The target is a thioesterase from Coriobacteriales.

Target sequence: MIEAGTKGHIEAIVTSEMTARAIGSGELEVLATPKLAALIEEAAWRSVSGALDEGQTTVGTKLELSHLAPTPTGMQLSCDTTLASVDGKRLTFSFEAHDGEGRVAEGTHERFIVDSDRFFAKASERAKG

Starting minibinder: GRLPSLSELLREVELAPGETRRYTATFTENGREHTVTFDVRRDPDAPDGAPILSYPLLPGEEVSQEALRAAMVEAARQ

Predicted structure:
Amino acid sequence: MIEAGTKGHIEAIVTSEMTARAIGSGELEVLATPKLAALIEEAAWRSVSGALDEGQTTVGTKLELSHLAPTPTGMQLSCDTTLASVDGKRLTFSFEAHDGEGRVAEGTHERFIVDSDRFFAKASERAKG
Amino acid sequence: GRLPSLSELLREVELAPGETRRYTATFTENGREHTVTFDVRRDPDAPDGAPILSYPLLPGEEVSQEALRAAMVEAARQ
Repeated sequence: MIEAGTKGHIEAIVTSEMTARAIGSGELEVLATPKLAALIEEAAWRSVSGALDEGQTTVGTKLELSHLAPTPTGMQLSCDTTLASVDGKRLTFSFEAHDGEGRVAEGTHERFIVDSDRFFAKASERAKG
Repeated sequence: GRLPSLSELLREVELAPGETRRYTATFTENGREHTVTFDVRRDPDAPDGAPILSYPLLPGEEVSQEALRAAMVEAARQ
């Protein structure tokens, strides 16, 4: 059973491939905001995956991210998520991210519990027009 | 002093391309047994980079970070 208060953690060392320059989201060799967003989502979805029913997953529906400081390559990044509320199939997380110099991001993230096969089948039907 | 990150401690972990590997670390501290499950992967765009680690935080239990990290490193070396 999924419980509010569930926490997730992810950590990585920023590589040149994670930079805004590398992925095309900006010109500088600092951690790309979209890459940080992906890591935050990963911490969140992995934190609850073991508590879901068989055949279920979660999908991201909203992300509000304030990216407050740049992190160059070689620094450690960590992201911590907290499941702040559960409302039926809607999951609301809060998060913070830190590097070795302090807090670099904060915000909220919403995910929805879905049946994996049914959700993917509906997505595939969209591609057929 | 300052402890190196788990990503640095596990830099040499061998993973197949695109693999996410789940480990279970078990250790005893103050007469209590603790079990932590953690996932290790590399960024597919950075196959030579240090690994990315994720795990749940254990609410309501105080666990030495040194003991937790040591157990995780030992589990990943198996």

Nothing here has been tested experimentally: the structures and outcomes are all computed predictions.

Under the binder replacements S5N and S54T, interaction with the target is predicted to be favoured over the parent sequence, meaning the best design so far. In the binder's opening loop, S5 hydrogen-bonds to target Q76, which N5 only grazes. On the third strand, T54 keeps serine's contact with target I10, reaches R46 and hydrogen-bonds to the backbone of H9. Threonine suits strands and adds a methyl group while retaining a hydroxyl, which may explain the gain. But binder L3 also picks up target E11, and the P4 and L6 backbones bond to Q76, so credit cannot be assigned. Binder I52 loses its contact with target L39. Both replacements are carried forward.

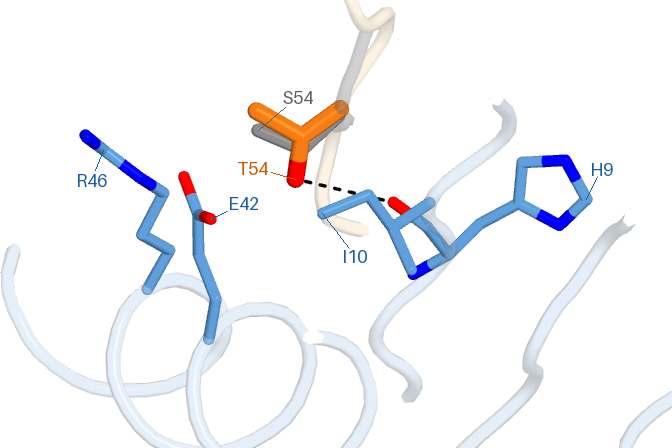
S54T beside target H9, I10, E42 and R46, with the old side chain gray, the new one orange and target residues blue. Each close-up shows one of several predicted models, with close polar atoms joined by dashes; only those that persist from model to model count as bonds in the text.

The L3F and R69S mutant should bind far less tightly than the parent sequence, according to the model. Binder L3 in the opening loop rests against target E11, and R69 in the second helix forms a salt bridge with it. Neither new residue holds a steady contact, the binder shifts, and the backbone bonds to target Q76 disappear. A short, neutral serine cannot supply arginine's charge, a plausible part of the cost.

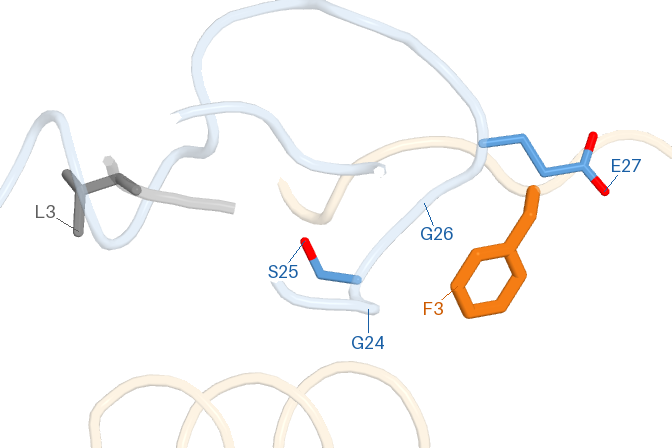
L3F near target G24, S25, G26 and E27, with the old binder laid onto the new pose.

The predicted effect of L53S with P59E is much weaker engagement, with no reliable bound arrangement. Binder L53, on the third strand, pairs backbone to backbone with target E11 and also packs against it. P59, in the following loop, lies against target E3, G5 and T6. Serine offers less packing surface, while glutamate gives up proline's rigidity and could be repelled by E3.

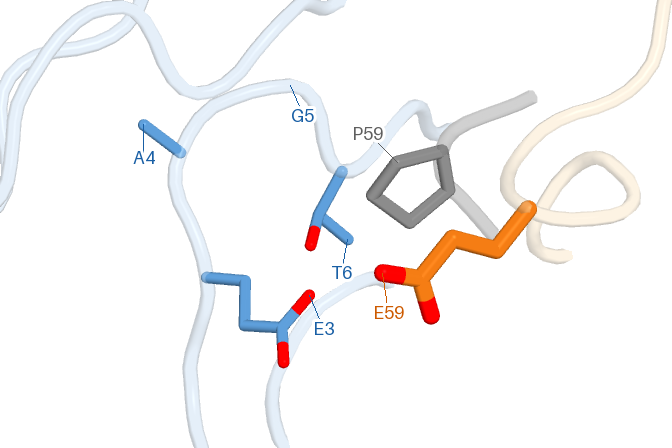
P59E beside target E3, A4, G5 and T6.

If we introduce T54I and Y55F, we expect much looser binding. In the parent sequence, binder T54 touches target H9, I10 and R46, while its strand neighbour Y55 packs on H9 and pairs with its backbone. The model cannot place this mutant with confidence. Each replacement removes a hydroxyl, so this stretch may need some polarity, though either change could be responsible.

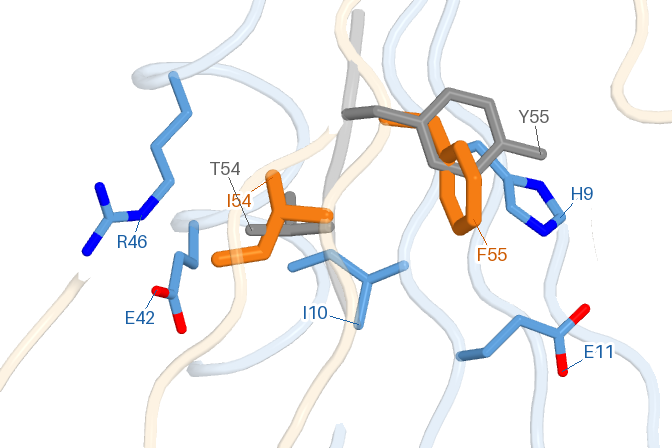
T54I and Y55F beside target H9, I10, E11, E42 and R46.

Bearing H34Y and L53S, the binder is predicted to bind far less strongly and finds no dependable position. Binder H34, on the second strand, has no steady target contact to lose, whereas L53 sits against target E11. Serine can make the same backbone bonds in principle, so a second setback involving L53S suggests that leucine's side chain helps support the pairing.

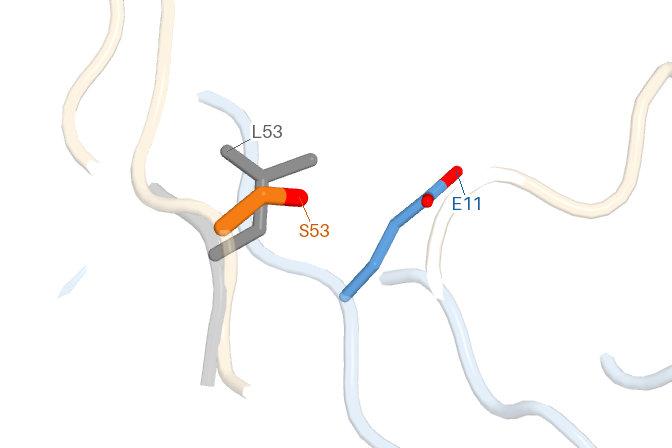
L53S beside target E11.

If L3V and P59Y are engineered into the binder, the target should find it a much looser partner in the model. V3 trades leucine's contact with target E11 for a backbone bond to Q76, and binder N5 gains contacts as P4 and L6 lose some. At the other loop, Y59 keeps none of proline's steady contacts with target E3, G5 and T6. That patch may fit a compact ring better than a large aromatic side chain.

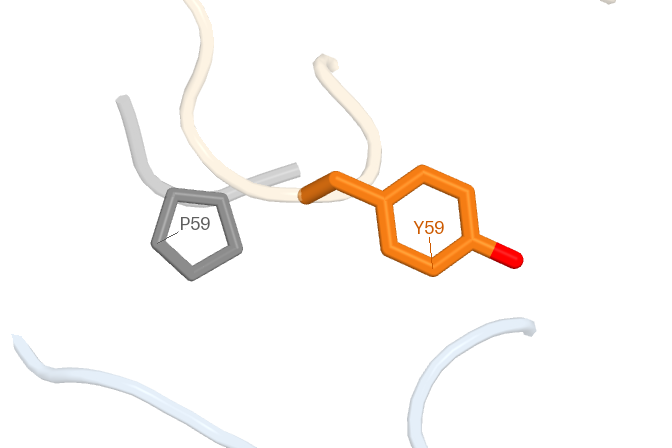
P59Y, with the old binder laid onto the new pose and no target residue close enough to draw.

Under A46V and G49P, interaction is predicted to be strongly disfavoured. Both sit in the binder loop leading into the third strand. V46 touches target E17 just as alanine does, and P49 loses only glycine's glancing contact with E17. The contacts do not explain so large a drop, though proline may forbid a backbone shape that glycine allows.

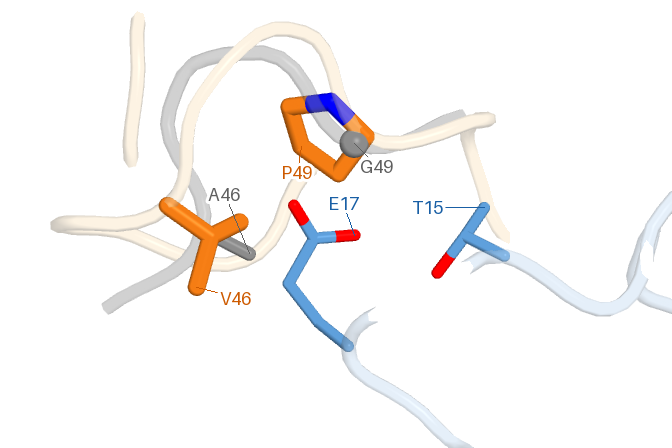
A46V and G49P beside target T15 and E17.

The L10F and D43N mutant is expected to bind much less tightly than the parent sequence, and its placement is unreliable. Binder L10, in the first helix, only brushes target I13, but D43, in a loop, forms a salt bridge with target K35. Asparagine has a similar shape without the negative charge, so that attraction is probably missed. The bulkier F10 could also disturb the helix's packing.

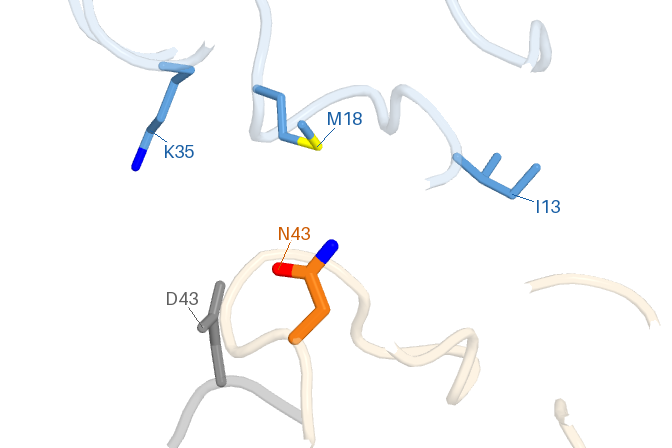
D43N beside target I13, M18 and K35.

For L10F with R41K, the computed effect is a large reduction in engagement. F10 has no steady target contact, and binder L3 loses target E11. On the second strand, K41 preserves arginine's packing and salt bridge with target E42, and stays near the positive R46 while no longer lying close to K35. These modest changes explain little. L10F is shared with the previous mutant, making it a suspect, but it is never tested alone.

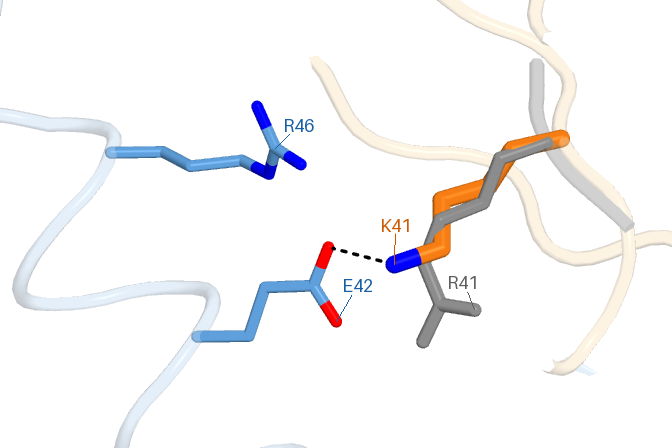
R41K beside target E42 and R46.

If we introduce L3D and L53R, the prediction is far looser binding, without a credible docked structure. Both binder leucines pack against target E11 in the parent sequence. Aspartate would bring a like charge near that glutamate. Arginine might seem a good match for it, but any attraction fails to rescue this pair, perhaps because position 53 needs a hydrophobic side chain.

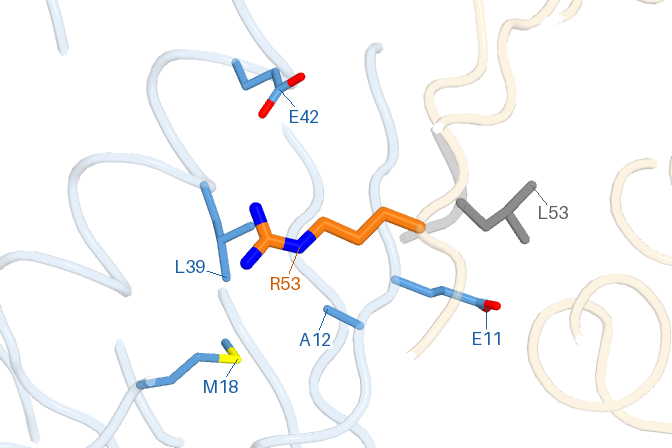
L53R beside target E11, A12, M18, L39 and E42.

Bearing L3I and R41A, the binder is modelled as binding much less strongly, again with no settled position. Isoleucine is a mild change for the binder leucine touching target E11. Alanine at 41 is more drastic: it removes a positive charge from near target K35 and R46, but also the packing and salt bridge with E42. That loss may outweigh the relief from repulsion.

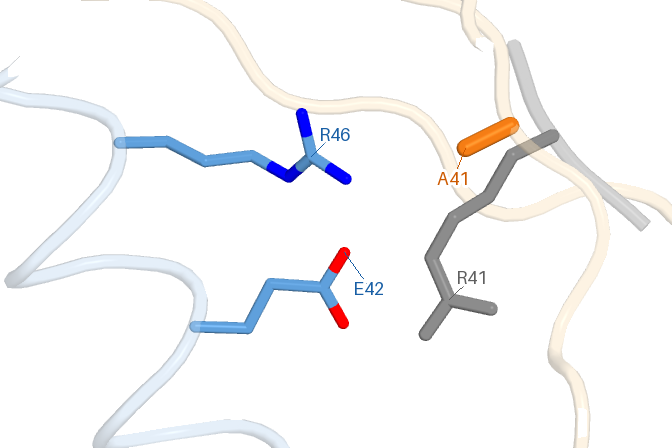
R41A beside target E42 and R46.

With N5E and L57Q engineered in, the target is predicted to find the binder a far looser partner. Binder N5 only skims target Q76, and E5 has no steady contact. On the third strand, L57 pairs with the backbone of target K7, and Q57 loses that link, suggesting that the strand end comes away. Binder Y55 gains contacts with target E11 and I52 regains L39, but L3, P4 and L6 all lose contacts.

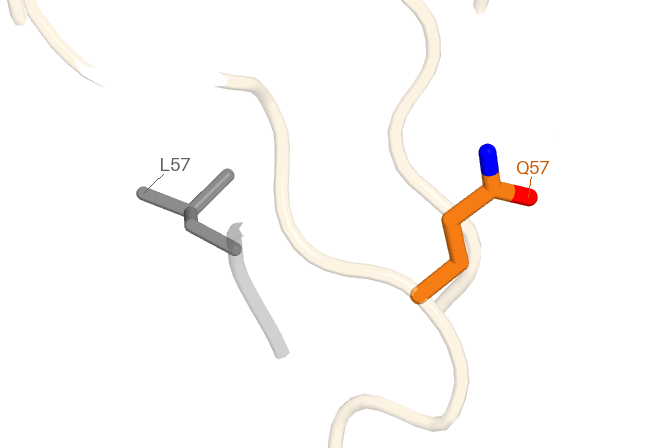
L57Q, with the old binder laid onto the new pose and no target residue close enough to draw.

Under D39F and P56A, interaction with the target is predicted to be favoured. On the binder's second strand, D39 forms a salt bridge with target R46, and F39 packs against that arginine instead. An aromatic ring can lie along arginine's flat, charged end, and is cheaper to strip of water than a carboxylate. A56 keeps proline's contact with target S47 and may let the third strand adopt a more regular shape. Nearby in space or not, other residues adjust too: binder N5 and L6 now hydrogen-bond to target E11, while L3 and P4 lose contacts. Either replacement could drive the gain, and both join the parent sequence.

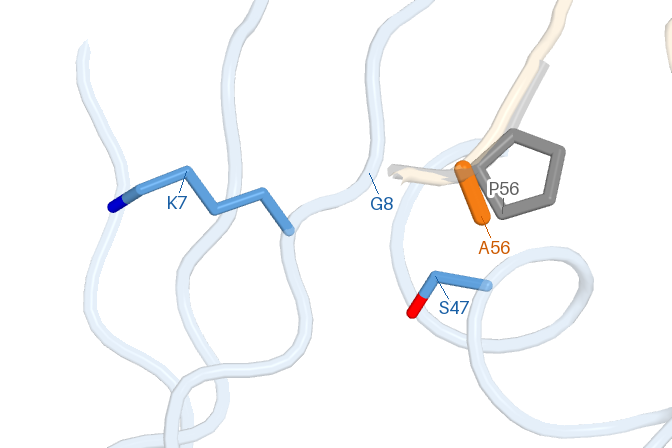
P56A beside target K7, G8 and S47.

The P59N and R69K mutant should, by prediction, bind far less tightly than this new parent sequence, and it has no trustworthy bound structure. Binder P59 still covers target E3, G5 and T6, and R69 still bridges to E11. Lysine keeps the charge, though with different reach and geometry. Asparagine is neutral, so repulsion from E3 cannot be the common explanation at 59; losing proline's shape fits better.

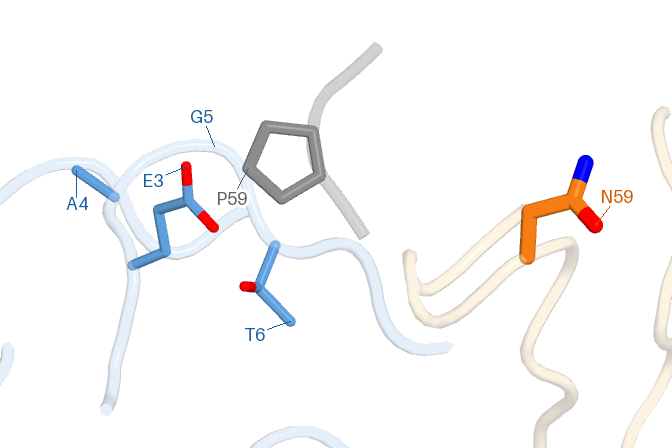
P59N beside target E3, A4, G5 and T6, with the mutant laid onto the earlier design's pose.

The modelled effect of N5L with L6N is sharply reduced engagement. At the entrance to the binder's first helix, N5 hydrogen-bonds to target E11 and touches Q76, while L6 meets E11 through both packing and a backbone bond. After the swap, both make only faint contacts, and binder S7 loses its hold on target E11 and I13. Leucine's side chain cannot hydrogen-bond, so the order of polar and hydrophobic residues seems to matter.

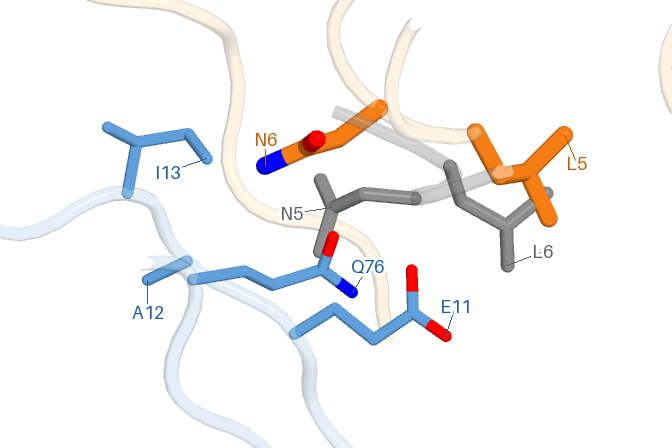
N5L and L6N beside target E11, A12, I13 and Q76.

If we introduce L53A and P59D, we should see much looser binding in the model, which cannot settle on a complex. Binder L53 now contacts target E11 only through its backbone, so its side chain may matter mainly for supporting the binder's strand, a job alanine is small for. Aspartate puts a negative charge where P59 meets target E3, G5 and T6. The two costs cannot be separated.

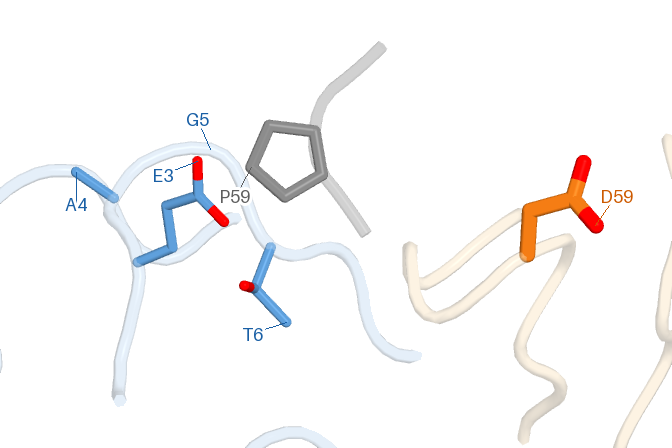
P59D beside target E3, A4, G5 and T6, with the mutant laid onto the earlier design's pose.

Bearing I52Y and Y55Q, the binder is expected to bind far less strongly, and its position becomes uncertain. On the third strand, I52 nestles against target I10 and L39, a hydrophobic patch where tyrosine may be too bulky. Glutamine removes the ring that Y55 lays against target H9. Both changes also replace residues that favour strand formation with differently shaped ones, which could upset the pairing.

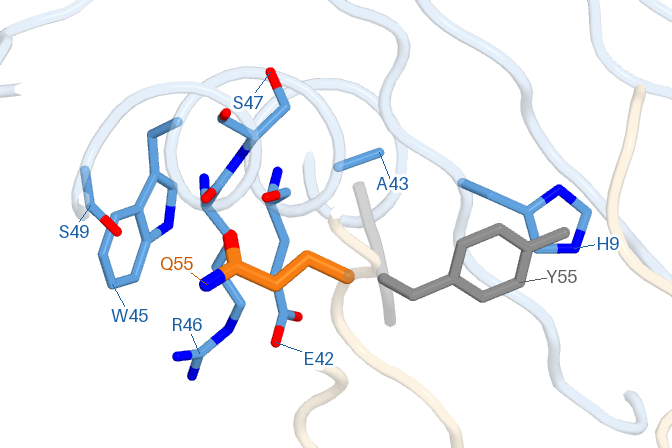
Y55Q beside target H9, E42, A43, W45, R46, S47 and S49, with the mutant laid onto the earlier design's pose.

If I52M and T54V are engineered in, the target is predicted to find a much looser partner, with no convincing fit. Methionine is hydrophobic but more flexible than the binder isoleucine resting on target I10 and L39. Valine matches the shape of T54, which packs on target I10, E42 and R46, but lacks its hydroxyl. The earlier bond from T54 to H9 is absent in this parent sequence, so any need for polarity may reflect those charged neighbours.

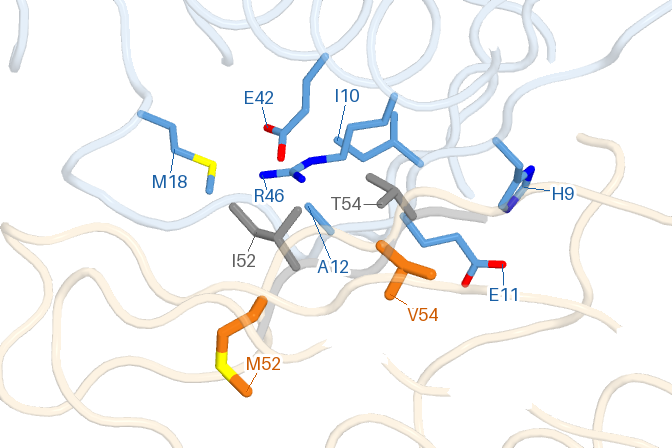
T54V and I52M beside target H9, I10, E11, A12, M18, E42 and R46, with the mutant laid onto the earlier design's pose.

The best design overall carries S5N, D39F, S54T and P56A. It is predicted to bind far better than the starting minibinder, with a confidently modelled interface.

Final sequence: GRLPNLSELLREVELAPGETRRYTATFTENGREHTVTFFVRRDPDAPDGAPILTYALLPGEEVSQEALRAAMVEAARQ

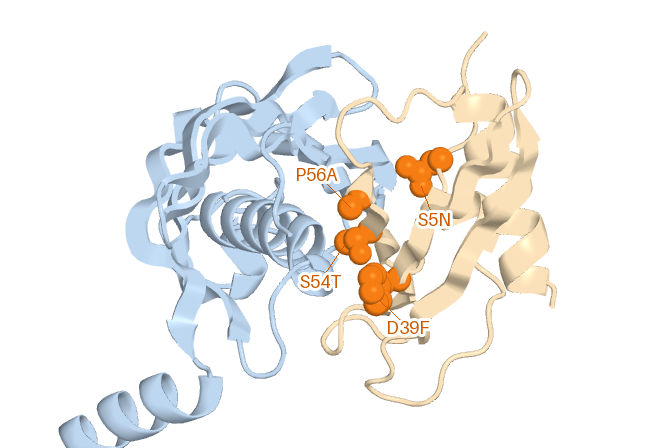
The whole final complex, with the target pale blue, the binder pale orange and side chains that differ from the start as orange spheres.

For this target, the predictions favour a binder strand whose backbone pairs with target E11, H9 and K7 through binder positions 53, 55 and 57. They favour leucines at 53 and 57 and tyrosine at 55, with a branched hydrophobic I52 against target I10 and L39, a small hydroxyl-bearing T54, alanine at 56 and a compact proline at 59.

Around that strand, they favour an aromatic binder residue at 39 against target R46, and three salt bridges: binder R41 to target E42, D43 to K35, and R69 to E11. A polar N5 followed by a hydrophobic L6 helps hold target E11 as well.

The changes to avoid, as far as the predictions go, are shrinking or charging L53, replacing I52 or P59, making T54 purely hydrophobic and removing those charge pairs. Enlarging L10 or stiffening G49 also looks risky despite their slight contact with the target. Since every mutant carries two replacements, these preferences for single positions remain inferences.